# Reading a minibinder's interface with pseudouridine synthase

The surface this binder covers on pseudouridine synthase combines an aspartate-rich helix with neighbouring loops and strands that carry lysines and arginines. The binder is an 88-residue miniprotein. All structures and binding effects here come from computation, not measurement, and may be mistaken.

Target sequence: MEEKSDEEWILDLQDIADYQFGKGAGEGLFTGDIRIERSRTGRARQIHSEDEYIATHTKGGRLSLGIEGGKRLRKSLEFPAYRVRVGEESEIYVREGKNAFAKFVIDVDPNIRPKDEVMVVGENDCLLAVGRAKMSADAMLDFNRGVAVKVREGQLE

Starting binder: FDDELYGEQFDRFAQESEGWANLKERMEAELARLRAQGASEEALRQVRRRFLKIFITLHLGELARENDLDEDDLDDFDIEAYFRRRRQ

Here is the predicted structure of the unmutated complex.
Amino acid sequence: MEEKSDEEWILDLQDIADYQFGKGAGEGLFTGDIRIERSRTGRARQIHSEDEYIATHTKGGRLSLGIEGGKRLRKSLEFPAYRVRVGEESEIYVREGKNAFAKFVIDVDPNIRPKDEVMVVGENDCLLAVGRAKMSADAMLDFNRGVAVKVREGQLE
Amino acid sequence: FDDELYGEQFDRFAQESEGWANLKERMEAELARLRAQGASEEALRQVRRRFLKIFITLHLGELARENDLDEDDLDDFDIEAYFRRRRQ
């Protein structure tokens, strides 16, 4: 039988998270009572913990985050890892699920590349949203136009 | 499934990337734990193969990102041939 158990998937997902976000990420994301929803082929697709949606395991192997996943990841990783920090002017819009625009980015993890999963944060590293970077860290700081992060889920959604 | 080929490639990438090095470190820790428990060579091989499958999946995803392909294009990519061409 080649079908992977939930327990085996949880271990793999923790290892994937550590690959994607760094050591500690897997333990931080996938702690507590984990429930896995599978694709038609049996692959772990959506991960919940404590009845909260945490992340999706994409076909490319990497994770995309829900807002609760972002809250856990923020606690597991020291600032500025995977953060895009925006100024006070845009915080409410990002919390509501609007995209984060480059002109409002004031600090960023310098290692961010396009298509990375990132946390959009505000003052004092408070989590505003999770989403996917649309440009490199350098571009976010250098440009005054364009979407820096396509927000998937804001904190107030 | 070419354990030797994929193992060689995983080892090379782990020497050049912190992310892959972390994954390899996790694999080695699990193998060490199982050896201490007296696990069979077949059980150890299956654990190694599991990590290699994670490596292959994530590397395919990375290749797609680097070449601006969507994830559905990965179904037709011959990763074994790709790694064989890069052997050296």

Every swap is made in the binder. Each mutant is built from and compared with the reference, the best design up to that point.

## Helix 3 and its surroundings

What does lysine in place of Thr57, in helix 3, do? Predicted affinity increases greatly. Threonine only grazes the target's Lys59, Gly60 and Gly61, whereas lysine hydrogen-bonds to the Lys59 backbone and rests against Gly61. Its reach probably suits this glycine-rich stretch, where backbone is accessible. Elsewhere, the binder's Asn22 and Arg26 gain contacts with the target's helix, while its Glu71 loses hydrogen bonds to the target's Thr58 and Lys59. This mutant becomes the reference.

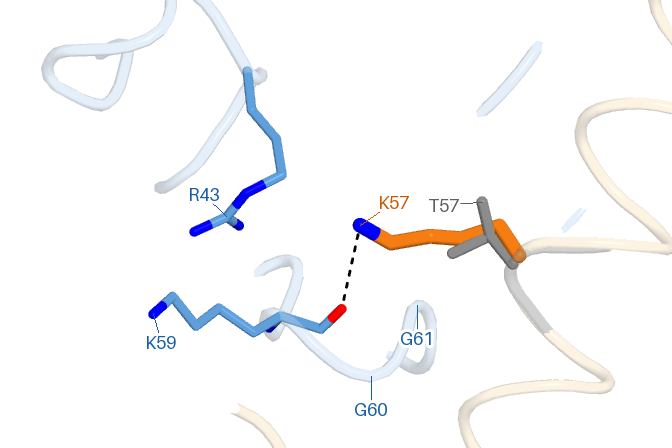
Lysine in place of Thr57 near the target's Lys59, Gly60 and Gly61, with the old side chain gray, the new one orange and target residues blue. In every panel, a dashed line is a polar contact in that particular model; the text counts only contacts that most of the models share.

How about tyrosine in place of Gly61 with glutamate in place of Arg65, both in helix 3? Predicted affinity decreases sharply, and no reliable pose emerges. In the reference, the glycine skims the target's Gly60, and the arginine lies against the target's Arg62 and Lys115. Added bulk or reversed charge could be responsible.

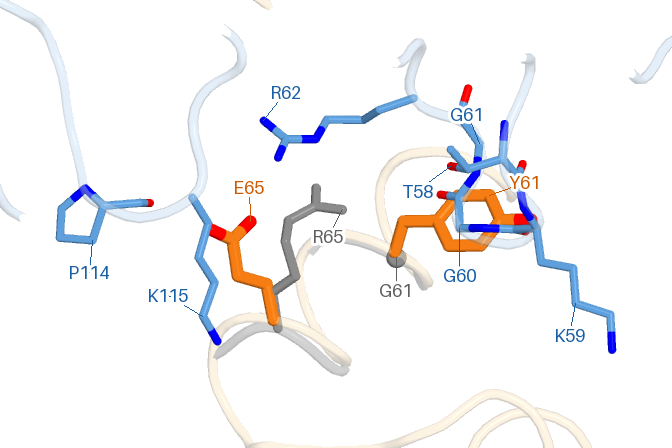
Glutamate in place of Arg65 and tyrosine in place of Gly61, with the target's Gly60, Arg62 and Lys115.

Does alanine in place of Glu30, in helix 2, matter? It brings a large decrease in predicted affinity. Neither side chain has a steady contact with the target, so the interface offers no explanation.

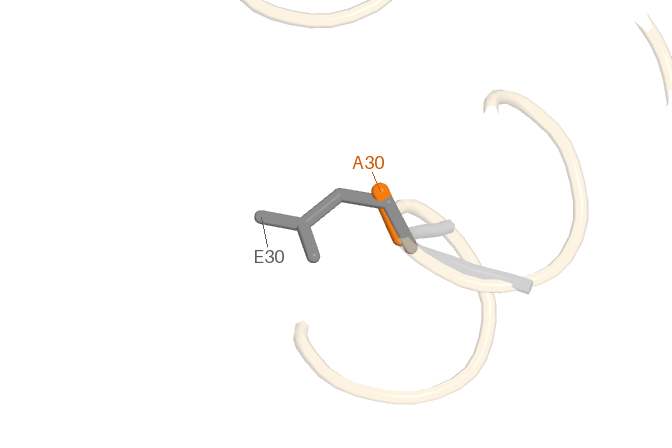
Alanine in place of Glu30, with no target residue close enough to draw.

And phenylalanine in place of His59, in helix 3, with serine in place of Asp70, in a loop? Predicted affinity increases, and both swaps enter the reference. Neither position touches the target consistently, before or after. The effect may act through the binder's own fold, and neither swap can be credited alone.

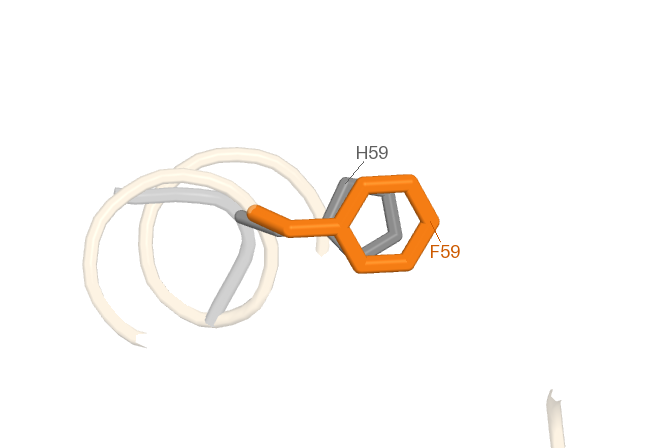
Phenylalanine in place of His59, with no target residue near enough to show.

## The central side chains and the binder's loop

What follows from valine in place of Leu58, in helix 3, with tyrosine in place of Glu71, in the loop? Predicted affinity decreases steeply, and the binder's placement becomes uncertain. Leucine nestles against the target's Ile16, Tyr19, Gly61 and Arg62. Glutamate lies along the target's Lys59 and Gly60, hydrogen-bonding to the glycine's backbone. Either set of contacts could be disturbed.

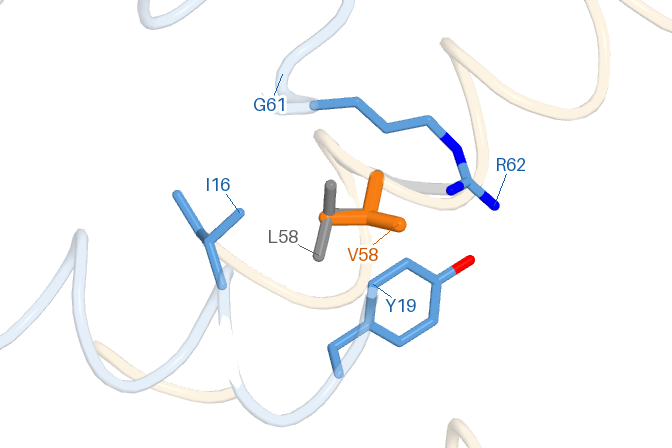
Valine in place of Leu58 beside the target's Ile16, Tyr19, Gly61 and Arg62.

What about isoleucine in place of Leu23, in helix 2, with aspartate in place of Glu71? The decrease in predicted affinity is large, with no dependable pose. The leucine leans on the target's Asp15, and isoleucine changes its shape. Aspartate keeps the loop's charge but may be too short for the hydrogen bond to the target's Gly60. This pair cannot tell us which matters.

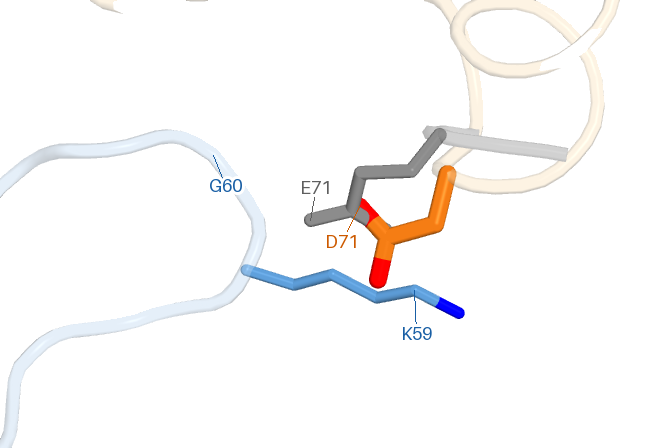
Aspartate in place of Glu71 next to the target's Lys59 and Gly60.

How does arginine in place of Leu58 fare? Predicted affinity decreases heavily, and the complex cannot be modelled with confidence. A long, charged side chain probably fits poorly where leucine meets the target's nonpolar Ile16, the ring of Tyr19 and the positive Arg62.

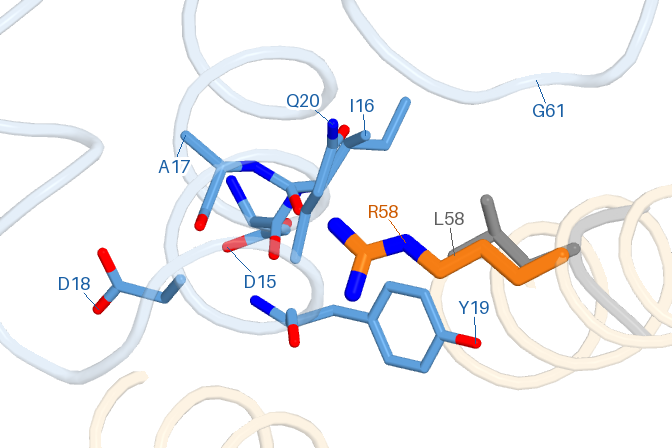
Arginine in place of Leu58 among the target's Ile16, Tyr19 and Gly61.

## Along the target's helix

What happens with lysine in place of Arg50, in helix 3? Predicted affinity decreases substantially. Both side chains form salt bridges with the target's Asp12 and Asp15, so the contacts leave the loss unexplained. Arginine's broad, flat head can donate more hydrogen bonds, which might help it span the aspartates.

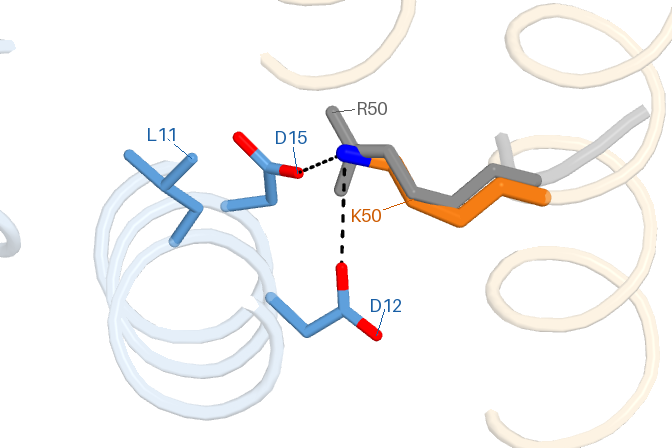
Lysine in place of Arg50 with the target's Leu11, Asp12 and Asp15.

What does isoleucine in place of Leu23 do on its own? Predicted affinity again decreases greatly, without a trustworthy pose. Isoleucine branches next to the backbone, which may strain helix 2 or spoil the fit against the target's Asp15. Since this swap suffices, the earlier pairing tells us little about aspartate at binder position 71.

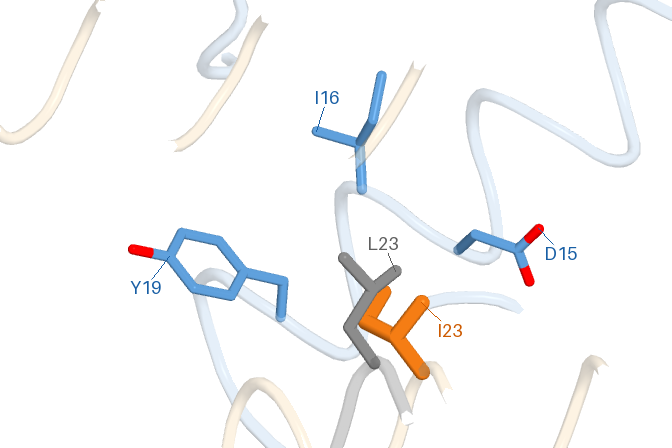
Isoleucine in place of Leu23 near the target's Asp15, Ile16 and Tyr19.

How about aspartate in place of Gly19, also in helix 2? A steep decrease in predicted affinity follows, and the pose is unresolved. The glycine just brushes the target's Tyr19. There may be little room for a side chain here, particularly a negative one approaching an acidic helix.

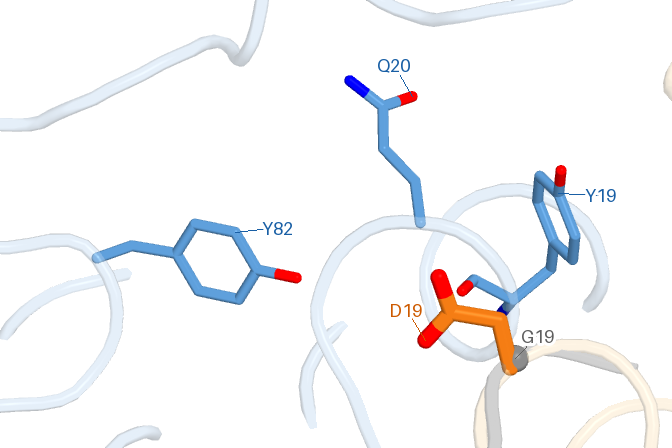
Aspartate in place of Gly19 with the target's Tyr19, Gln20 and Tyr82.

And histidine in place of Phe51, in helix 3? Predicted affinity increases. Phenylalanine merely presses against the target's Asp15, while histidine hydrogen-bonds to it, and a polar ring is plausibly the better partner for a carboxylate. The binder's Asn22 also settles against the target's Asp18, though its Arg65 comes near the like-charged target Arg113. The histidine joins the reference.

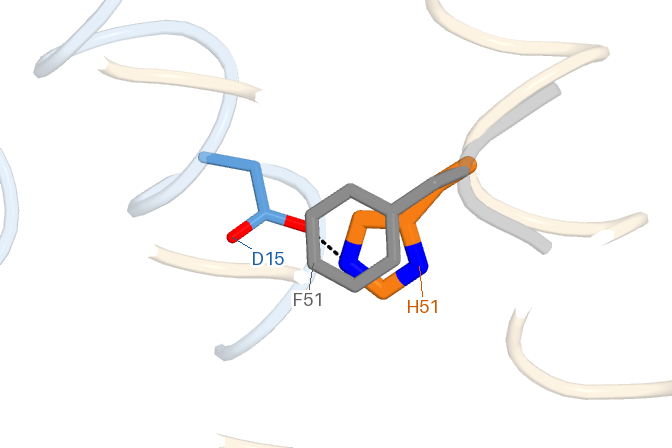
Histidine in place of Phe51 beside the target's Asp15.

## The two flanks

What comes of aspartate in place of Asn22, in helix 2, with tyrosine in place of Arg65? Predicted affinity decreases sharply, leaving no credible pose. Asparagine hydrogen-bonds to the backbone of the target's Asp18, and aspartate lacks its donor group. Arginine now hydrogen-bonds to the target's Pro114 backbone and forms a salt bridge with Asp116, which tyrosine cannot do. Either loss could contribute.

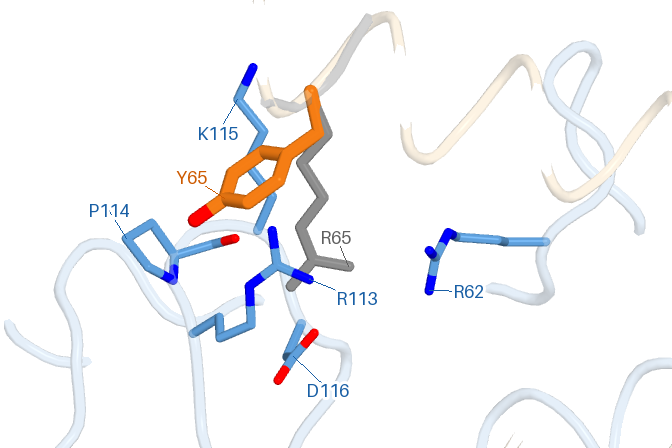
Tyrosine in place of Arg65 near the target's Pro114, Lys115 and Asp116.

What of glutamine in place of Glu25, in helix 2, with glycine in place of Arg65? Here predicted affinity decreases greatly, and the pose is in doubt. The swaps remove the charges behind salt bridges to the target's Lys23 and Asp116, respectively, and glycine may also loosen helix 3. Their shares cannot be separated.

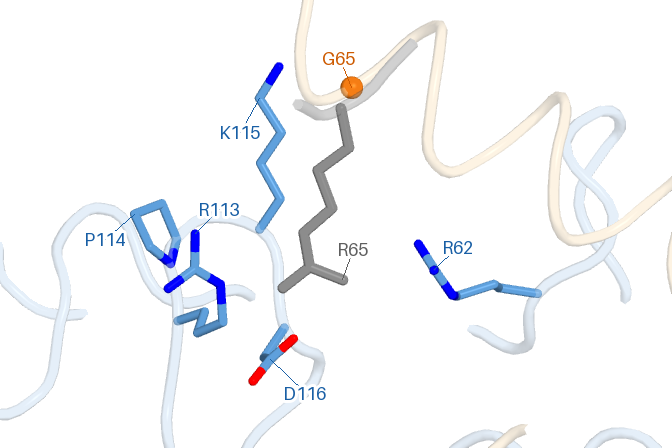
Glycine in place of Arg65 with the target's Arg62, Lys115 and Asp116.

How do glutamate in place of Asn22 and asparagine in place of Lys57 perform together? They give a large decrease in predicted affinity and no convincing pose. Glutamate puts negative charge near the target's Asp18, and asparagine may fall short of the target's Lys59 backbone. Both explanations remain open.

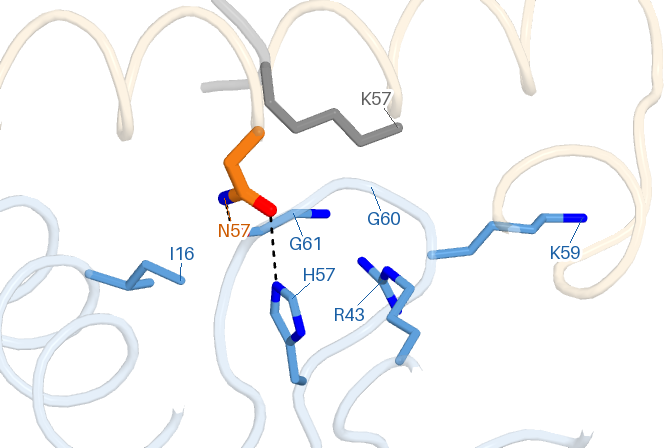
Asparagine in place of Lys57 near the target's Lys59, Gly60 and Gly61.

What about leucine in place of Arg65, with nothing else changed? Predicted affinity decreases considerably. Leucine lies against the target's Arg62 and Lys115 and makes a backbone hydrogen bond to Lys115, but the Pro114 hydrogen bond and Asp116 salt bridge disappear. The binder's Glu71 also stops resting on the target's Gly60. Arginine's polar contacts seem to outweigh any repulsion from the target's Arg62 and Arg113.

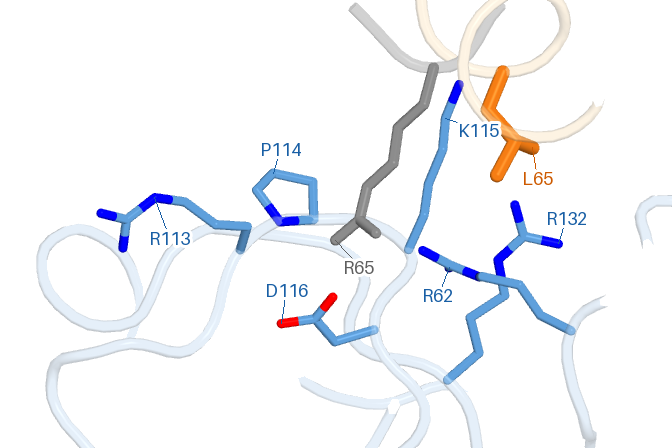
Leucine in place of Arg65 among the target's Arg62, Pro114, Lys115 and Asp116.

## The patch around the target's Ile16 and Tyr19

What does valine in place of Leu58 do by itself? Predicted affinity decreases steeply, and no firm pose is found. Valine is nonpolar but shorter, and probably cannot span the target's Ile16, Tyr19, Gly61 and Arg62. This could account for the earlier result with tyrosine at binder position 71.

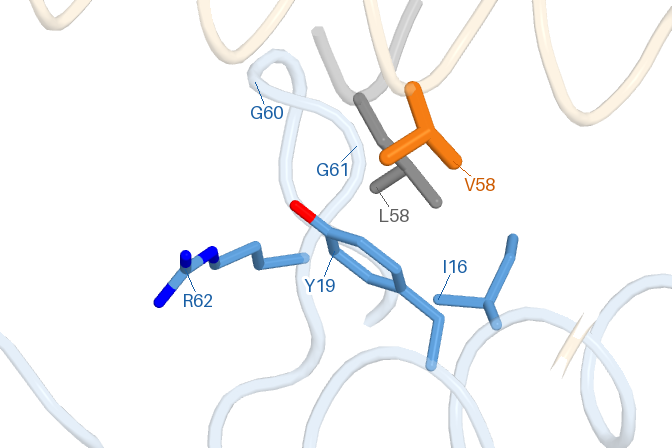
Valine in place of Leu58 facing the target's Ile16, Tyr19, Gly61 and Arg62.

And isoleucine in place of Leu58? The result is a large decrease in predicted affinity. Isoleucine keeps contact with the target's Ile16 and Tyr19 but loses Gly61 and Arg62. The binder's Lys57 gives up its backbone hydrogen bond and nears the target's like-charged Arg43, while the binder's Glu62 trades a salt bridge with the target's Arg113 for contact with Tyr19. Leucine and isoleucine are the same size, so shape appears to be what counts.

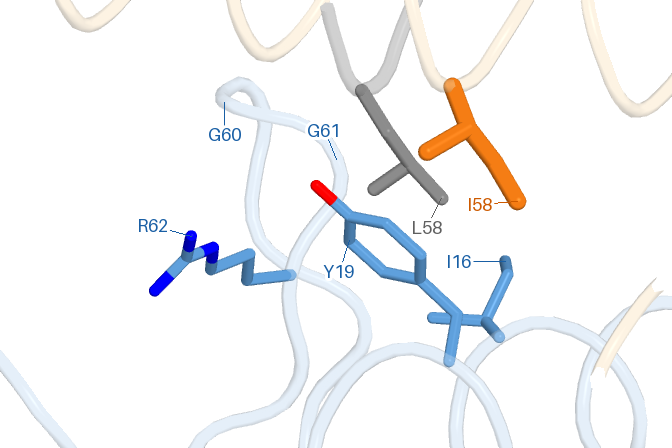
Isoleucine in place of Leu58 with the target's Ile16, Tyr19, Gly61 and Arg62.

## What this surface asks of a binder

The best design carries His51, Lys57, Phe59 and Ser70. Its predicted affinity is far above the starting design's, and its interface is modelled with confidence.

Final binder: FDDELYGEQFDRFAQESEGWANLKERMEAELARLRAQGASEEALRQVRRRHLKIFIKLFLGELARENDLSEDDLDDFDIEAYFRRRRQ

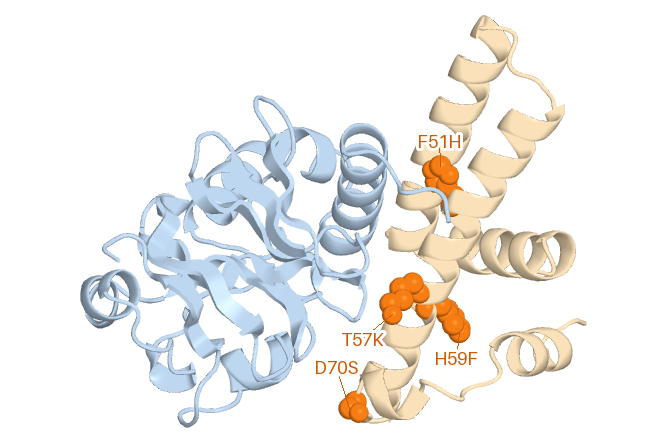
The final complex, with the target pale blue, the binder pale orange and side chains that differ from the start as orange spheres.

At the centre, the predictions favor leucine at binder position 58, against the target's Ile16 and Tyr19, with the long Lys57 reaching the target's backbone. Opposite the target's Asp12, Asp15 and Asp18, they favor positive charges and hydrogen-bond donors: the binder's Arg26, Arg50, His51 and Asn22. They also favor Arg65, which pairs with the target's Asp116. The binder's acidic Glu25, Glu62 and Asp72 meet the target's lysines and arginines in the model, though none is tested alone.

The predictions argue against early branching at binder positions 23 and 58, arginine at 58, aspartate at 19, lysine at 50 and leucine at 65. They also favor keeping Glu30, although it makes no steady contact with the target. On this surface, matching a side chain's charge or size is often not enough, and its reach and shape appear to matter as well.